The target is SH3 domain-binding glutamic acid-rich-like protein, from Neognathae.

Target sequence: MVIRVFVASSSGSVAIKKRQQDVVRFLEANRIEFEEVDITMSEEKRQWMYKNIPEDRQPAQGNPLPPQIFSDDRYCGDYDGFFESKESNTVFSFLGLKPTLASKESEP

Starting minibinder sequence: PTLAELERTRERLDQGFFDVQVALLDLLDAAKKRGDEEGARRAQEMIDRNNRGTVEAEAIMERMMEEARRREAQ

Predicted starting complex, target first:
Amino acid sequence: MVIRVFVASSSGSVAIKKRQQDVVRFLEANRIEFEEVDITMSEEKRQWMYKNIPEDRQPAQGNPLPPQIFSDDRYCGDYDGFFESKESNTVFSFLGLKPTLASKESEP
Amino acid sequence: PTLAELERTRERLDQGFFDVQVALLDLLDAAKKRGDEEGARRAQEMIDRNNRGTVEAEAIMERMMEEARRREAQ
Repeated sequence: MVIRVFVASSSGSVAIKKRQQDVVRFLEANRIEFEEVDITMSEEKRQWMYKNIPEDRQPAQGNPLPPQIFSDDRYCGDYDGFFESKESNTVFSFLGLKPTLASKESEP
Repeated sequence: PTLAELERTRERLDQGFFDVQVALLDLLDAAKKRGDEEGARRAQEMIDRNNRGTVEAEAIMERMMEEARRREAQ
């Protein structure tokens, strides 16, 4: 199982870059193995991301904003889903990983 | 304007700038596939310009949001 974080490394948006960093830094701090996938460097990977976000989770208008998070081919969610999972101490479930002792009971 | 209104505006701007970036990346990719080096160069220029405009717009929005935070914290 490989966690993939789809990012736009050449985005001009500070907000998007910060969200991408928040995800990456959290995964690193929790020693979760992951791969960054840059959609600005590959049309193939950008199109794969679009096709593999479930239709009912696609935005009503516009393109899905990075970061987008996958576990293998399974869509985990976007930044809002990730942030909410951190706030409710359910991030390992969000990623489809087995909870570890590092998951804090005191968070909620 | 309230902080909440400004946050929604910033979200709309982020979406718009990203949508333009995606369209321009598609244009760049299509030019590369057909070997159109001049088209690719122009697409890259448009990408760079969109990125600079995004940075400028977000700086303005951040300043307005800081002012709103101060007003609402009083």

All structures and binding effects described here were computed rather than measured, and would need confirming by experiment.

Round 1 tested D14H in the binder's first helix, and following this mutation the design was predicted to bind more weakly. Asp14 had hydrogen-bonded to target Ser13, whereas histidine only grazed target Ser13, Ala15, Arg19 and Leu65. A salt bridge appeared between binder Glu11 and target Arg19, but apparently did not make up for a ring that found no firm contact. The starting design remained the incumbent.

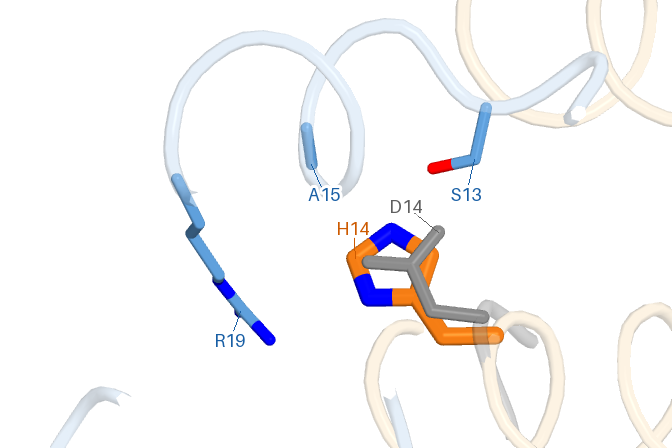
D14H beside target Ser13, Ala15 and Arg19, with the old side chain in gray, the new one in orange and target residues in blue. Dashes in these pictures mark polar contacts in a single prediction; the text counts only contacts that most of the models share.

In round 2, the predicted consequence of T54Q, in the second helix, was weakened binding. Thr54 had rested against Gly12 and Ser13 in a target loop. Glutamine kept that packing and added a hydrogen bond to the Gly12 backbone, so the local contacts did not explain the loss. Elsewhere, binder Asp26 came close to target Glu43, a repulsion that may have contributed.

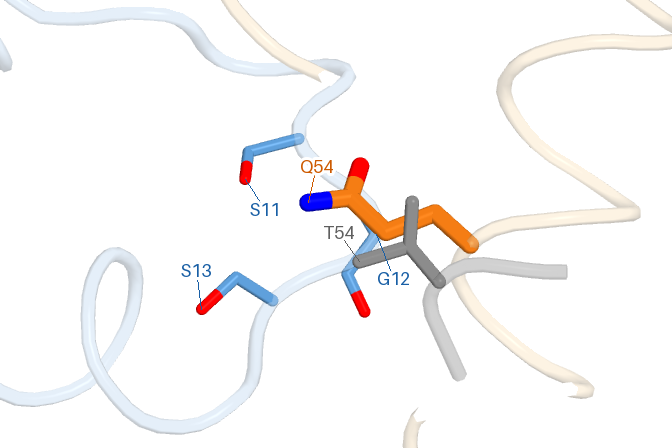
T54Q next to target Ser11, Gly12 and Ser13.

Round 3 set D19E, in the first helix, against the incumbent: predicted binding was far weaker. Asp19 had lain against target Gly62 and hydrogen-bonded to the backbone and side chain of target Asn63. The variant could not be placed reliably on the target. Since glutamate keeps the charge and adds a methylene group, the likely problem was its reach so close to the loop.

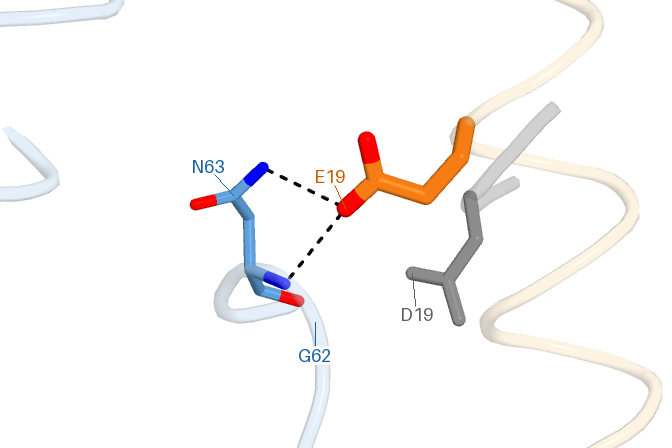
D19E with target Gly62 and Asn63.

Round 4 gave reason to expect that F18D would make binding far weaker. Phe18, on the first helix, had nestled among target Ile39, Asn63, Leu65 and Pro66, and with aspartate no dependable model of the complex emerged. A short, charged side chain presumably could neither cover this largely hydrophobic patch nor repay the cost of shedding its water.

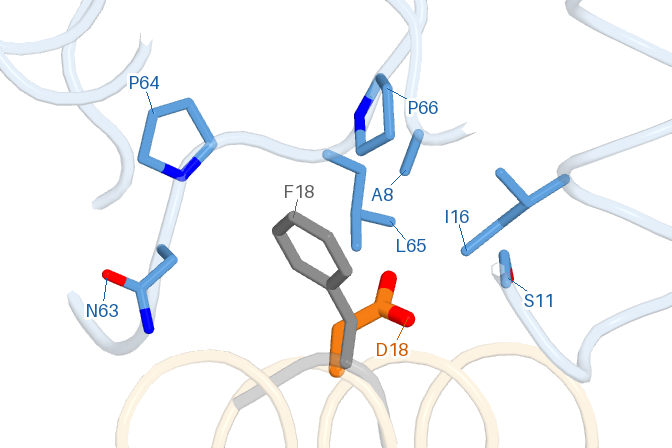
F18D laid onto the incumbent's pose, among target residues including Ile16, Asn63, Leu65 and Pro66.

Following V22R in round 5, the binder was predicted to hold the target far more weakly. Val22, a helical turn beyond Phe18, had sat against target Tyr50 and Asn63. The variant's binding mode was uncertain, but a long, positive side chain plausibly crowded a space suited to valine, with target Arg46 nearby to repel it.

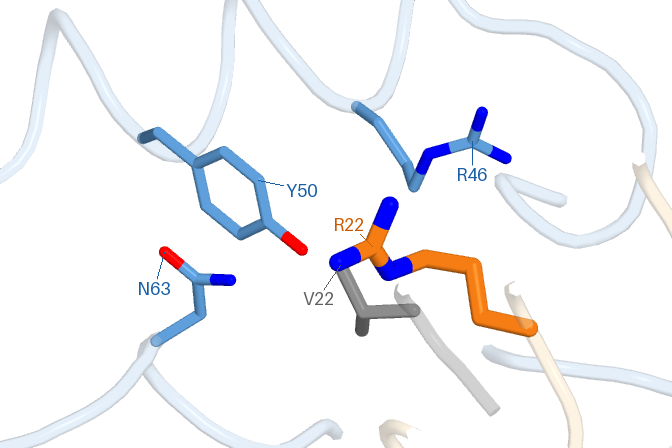
V22R near target Arg46, Tyr50 and Asn63.

In round 6, the computed consequence of Q15L was greatly weakened binding. Gln15, on the first helix, had hydrogen-bonded to the backbone of target Asn63 while leaning on target Leu65. A leucine side chain cannot make that bond, which may have mattered in the interface as it then stood, though no trustworthy structure was available to check this.

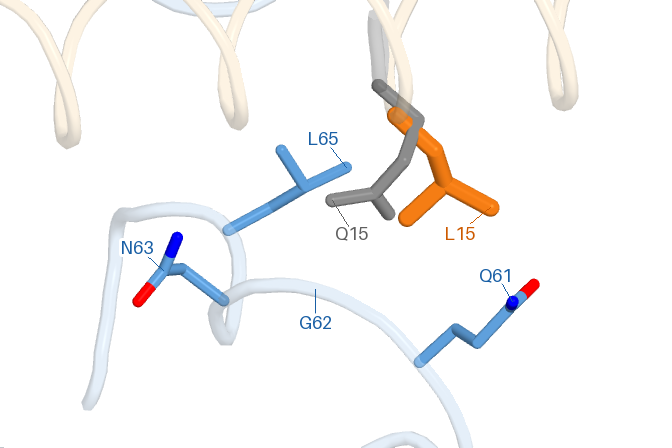
Q15L alongside target Gln61, Gly62, Asn63 and Leu65.

Round 7 compared D19L with the incumbent: modelled binding was far weaker. Leucine has roughly the shape of aspartate but lacks the oxygens that had bonded to target Asn63. The variant had no well-defined position on the target, so the need for a short polar group here was an inference from the original contacts.

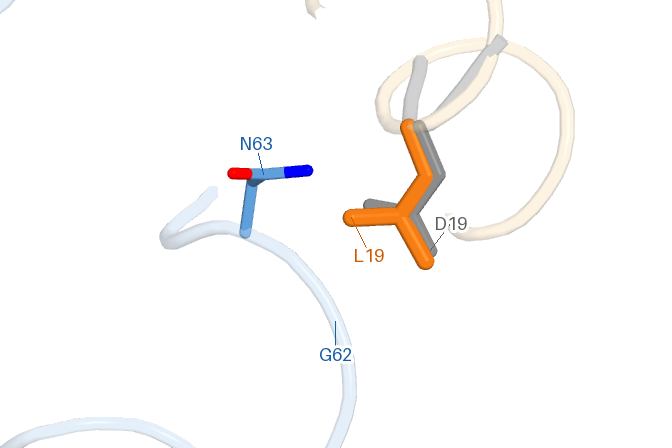
D19L superimposed on the incumbent's pose, with target Gly62 and Asn63.

From round 8, Q15T was expected to make binding weaker. Threonine lost glutamine's hydrogen bond to the target Asn63 backbone and only brushed target Leu65. Although polar, it seemed too short to do either of glutamine's jobs.

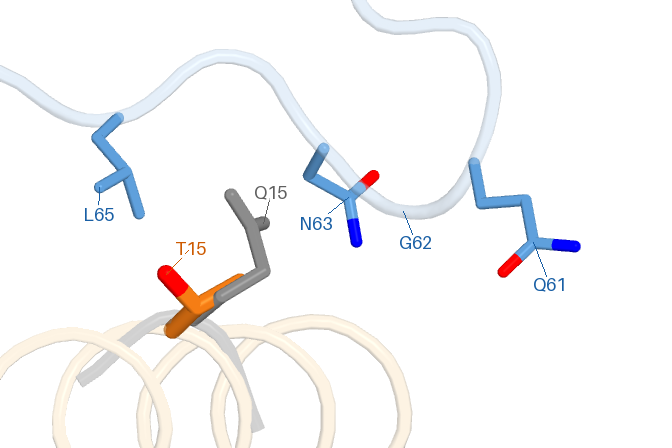
Q15T beside target Gln61, Gly62, Asn63 and Leu65.

Following E58Y in round 9, the design was predicted to bind more weakly. Glu58, on the second helix, had touched target Ser13 and hydrogen-bonded to it and to the backbone of target Val14. Tyrosine retained only the packing against Ser13. A carboxylate suits the exposed backbone amides at the start of a helix, which is probably why an aromatic ring was a poor substitute at this spot on the target.

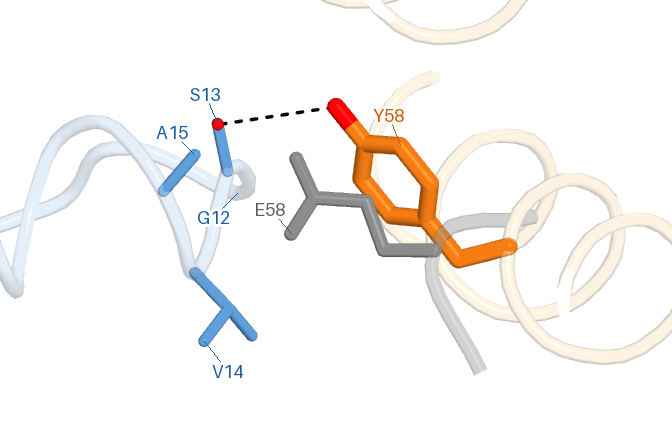
E58Y with target Gly12, Ser13, Val14 and Ala15.

The predicted consequence of D19K in round 10 was greatly weakened binding. Lysine reversed the charge and lengthened the side chain that had fitted against target Gly62 and Asn63, and the resulting complex was too uncertain to read. Because glutamate had also fared badly, charge alone was unlikely to explain this position's sensitivity.

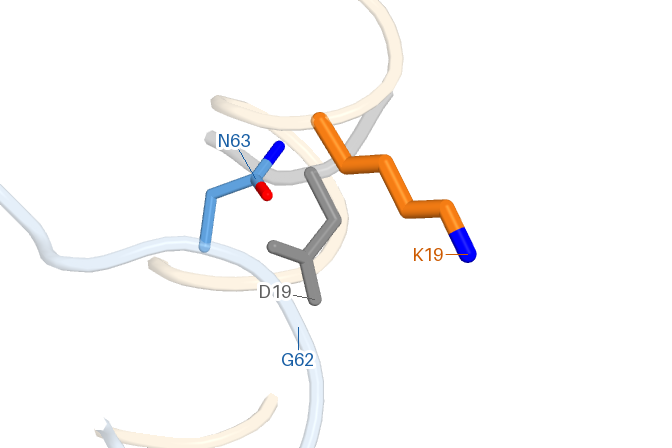
D19K next to target Gly62 and Asn63.

Round 11 weighed F18H against the incumbent, still the starting design: computed binding was far weaker. No reliable arrangement replaced the packing of Phe18 on target Ile39, Asn63, Leu65 and Pro66. Histidine is aromatic but smaller and more polar, suggesting that the patch needed hydrophobic bulk and that a ring alone was insufficient.

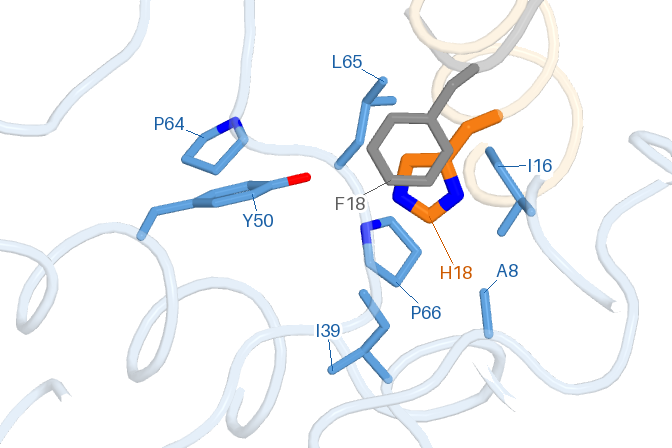
F18H among target residues including Ile16, Ile39, Leu65 and Pro66.

Round 12 gave reason to expect that Q21F would make binding stronger. Gln21, on the first helix, had only skimmed target Ser10, Ser11 and Thr40, whereas phenylalanine settled against them. Small polar residues still offer carbon and backbone surface, which a broad ring probably covered better than a flexible amide. The predicted gain came even though binder Asp14 lost its hydrogen bond to target Ser13 and binder Phe18 its packing on target Ile39. Q21F was carried forward.

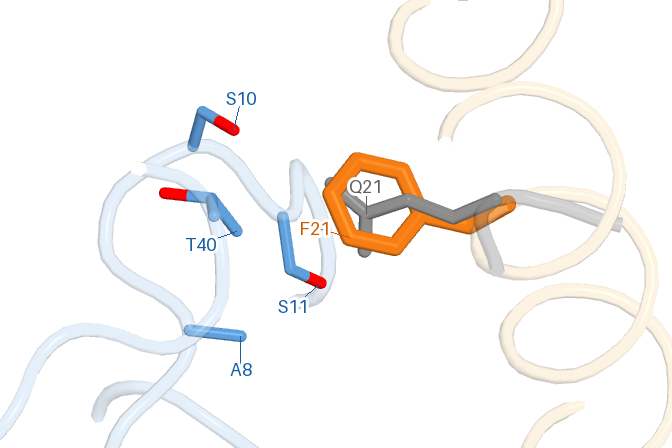
Q21F beside target Ala8, Ser10, Ser11 and Thr40.

Following D19I in round 13, the binder was predicted to bind more weakly than the new incumbent. Isoleucine stayed against target Gly62 but gave up aspartate's hydrogen bonds to target Asn63, and binder Gln15 lost its own bond to that residue's backbone. Packing alone appeared unable to secure this loop, and the mutation was dropped.

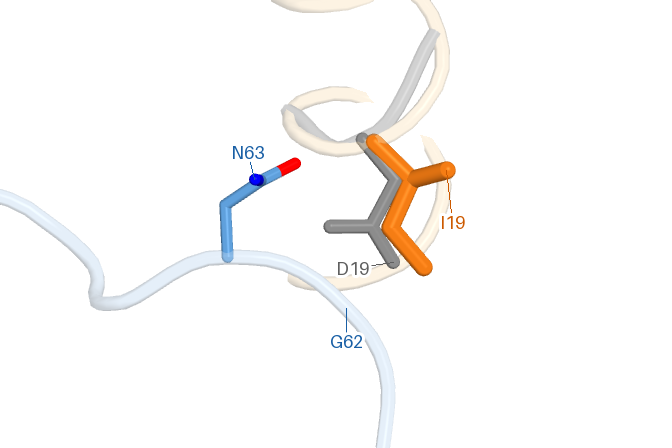
D19I with target Gly62 and Asn63.

In round 14, the modelled consequence of D14V was strengthened binding. Asp14 by now made only glancing contact with target Ala15, Arg19 and Leu65, while valine packed against target Ile16, a plausible hydrophobic match. Binder Glu11 also gained a salt bridge to target Arg19, and binder Thr54 gained packing on target Gly12. Binder Glu58 lost packing on target Val14 but added a hydrogen bond to the target Ala15 backbone, so the benefit may have been spread across the site. D14V joined Q21F in the incumbent.

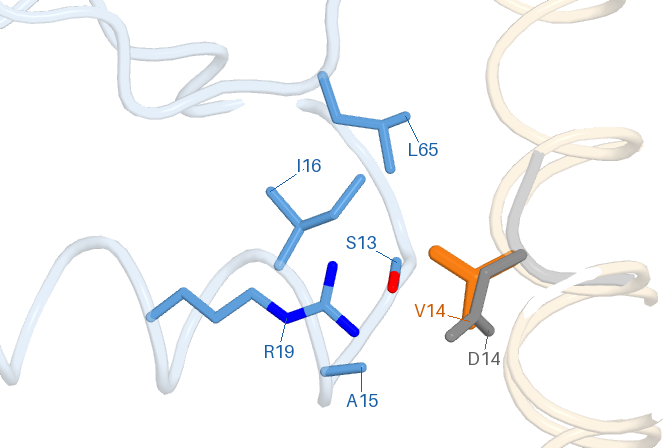
D14V near target Ser13, Ala15, Ile16, Arg19 and Leu65.

Round 15 set Q15L against this incumbent: predicted binding was about equivalent. Leucine kept the contact with target Leu65 and lost the hydrogen bond to the target Asn63 backbone. Binder Asp19 no longer rested on target Gly62, and binder Arg10 was no longer close to the like-charged target Arg19. The same mutation had been very costly in round 6, so the packing added since may have made the hydrogen bond dispensable. The incumbent kept Gln15.

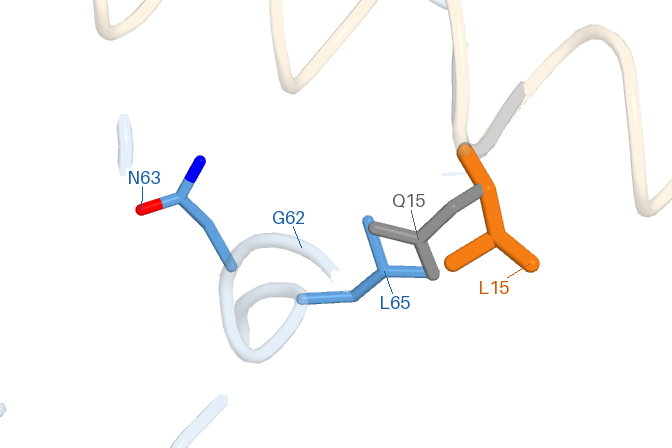
Q15L with target Gly62, Asn63 and Leu65.

From round 16, L25N was expected to make binding weaker. Leu25, on the first helix, had lain against target Thr40 and Arg46. Asparagine made no lasting contact with the target, and binder Thr54 lost its packing on target Gly12. Leucine probably suited the nonpolar parts of the threonine and arginine side chains better than an amide did, and it was retained.

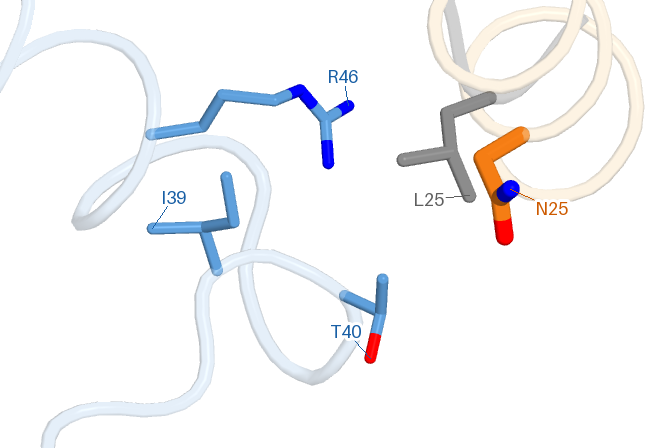
L25N beside target Ile39, Thr40 and Arg46.

Following R10F in round 17, the design was predicted to bind more strongly. Arg10, on the first helix, had held a positive charge near target Arg19. Phenylalanine removed that repulsion and lay against target Ala15. Either effect could have helped, and this single substitution did not separate them. R10F was added to the incumbent.

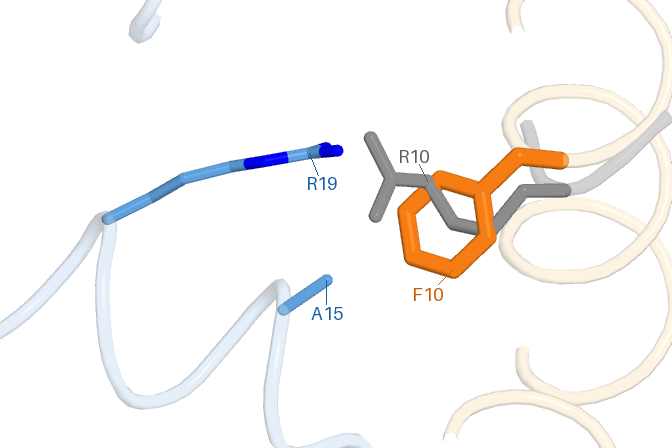
R10F next to target Ala15 and Arg19.

In round 18, the computed consequence of F18L was weakened binding. In the incumbent, Phe18 contacted target Ile16, Asn63, Leu65 and Pro66. Leucine kept the hydrophobic partners but no longer reached Asn63. The penalty was milder than for aspartate or histidine, although those were tested on the starting design. Hydrophobicity seemed to do part of the work and the full ring the rest, and Phe18 stayed.

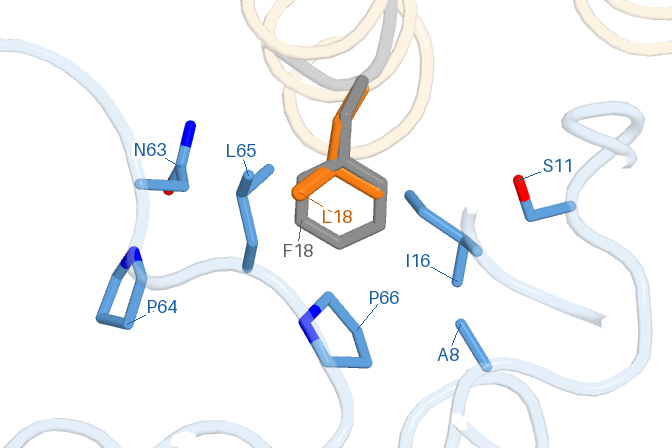
F18L among target residues including Ile16, Asn63, Leu65 and Pro66.

Round 19 compared D19S with the incumbent: modelled binding was about equivalent. Serine preserved the hydrogen bond to the target Asn63 backbone while losing the bond to its side chain and the contact with target Gly62. Binder Phe18 gained packing on target Ala8. In this background, a short side chain able to bond to the backbone appeared sufficient, even without a charge. The incumbent kept Asp19.

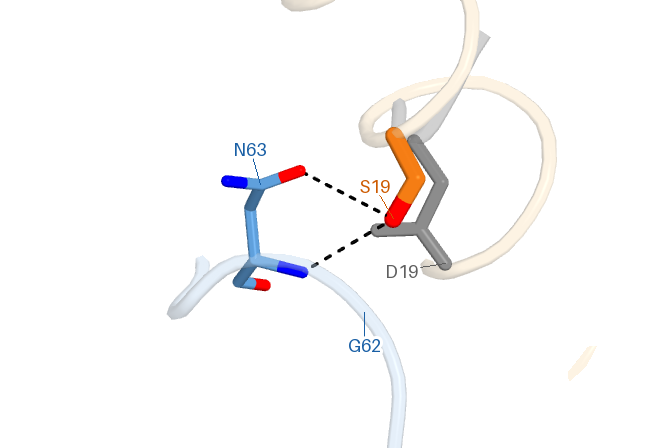
D19S with target Gly62 and Asn63.

The best design in the series carried R10F, D14V and Q21F. It was predicted to bind far more strongly than the starting design, and its interface was modelled with confidence.

Final sequence: PTLAELERTFERLVQGFFDVFVALLDLLDAAKKRGDEEGARRAQEMIDRNNRGTVEAEAIMERMMEEARRREAQ

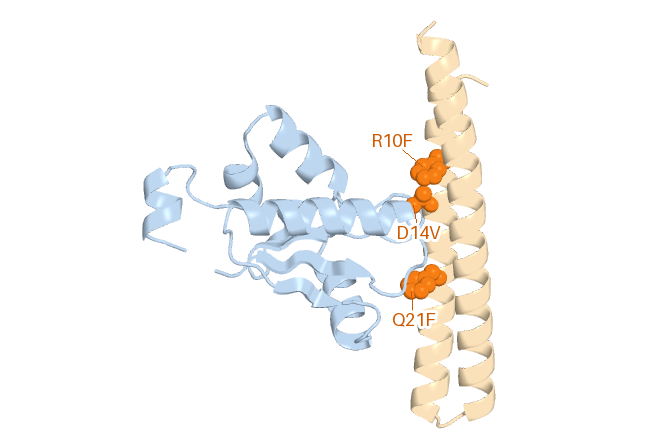
The whole final complex, with the target in pale blue, the binder in pale orange and the side chains changed by R10F, D14V and Q21F as orange spheres.

Overall, the predictions favored a hydrophobic face along the binder's first helix. Phe18 lay at its center, against target Ile16, Asn63, Leu65 and Pro66, and outranked every replacement tried. Toward one end, binder Phe10 and Val14 met target Ala15 and Ile16. Toward the other, binder Phe21 covered target Ser10, Ser11 and Thr40, the compact Val22 met target Asn63, and Leu25 rested on target Thr40 and Arg46.

Around that face, the predictions favored polar groups of suitable length: aspartate or serine at binder position 19 for the target Asn63 backbone, and glutamate at 58 for target Ser13 through Ala15. Threonine was preferred to glutamine at 54. Glutamine was the safer choice at 15, where leucine was tolerated only with Phe21 and Val14 present. Salt bridges joined binder Glu11 to target Arg19, binder Asp26 and Asp29 to target Arg46, and binder Lys33 to target Glu43, but no mutation tested them directly. The choices predicted to weaken binding were long or nonpolar side chains at 19, smaller or polar ones at 18, histidine at 14, threonine at 15, asparagine at 25, tyrosine at 58, and arginine at 10 or 22, near the target's own arginines.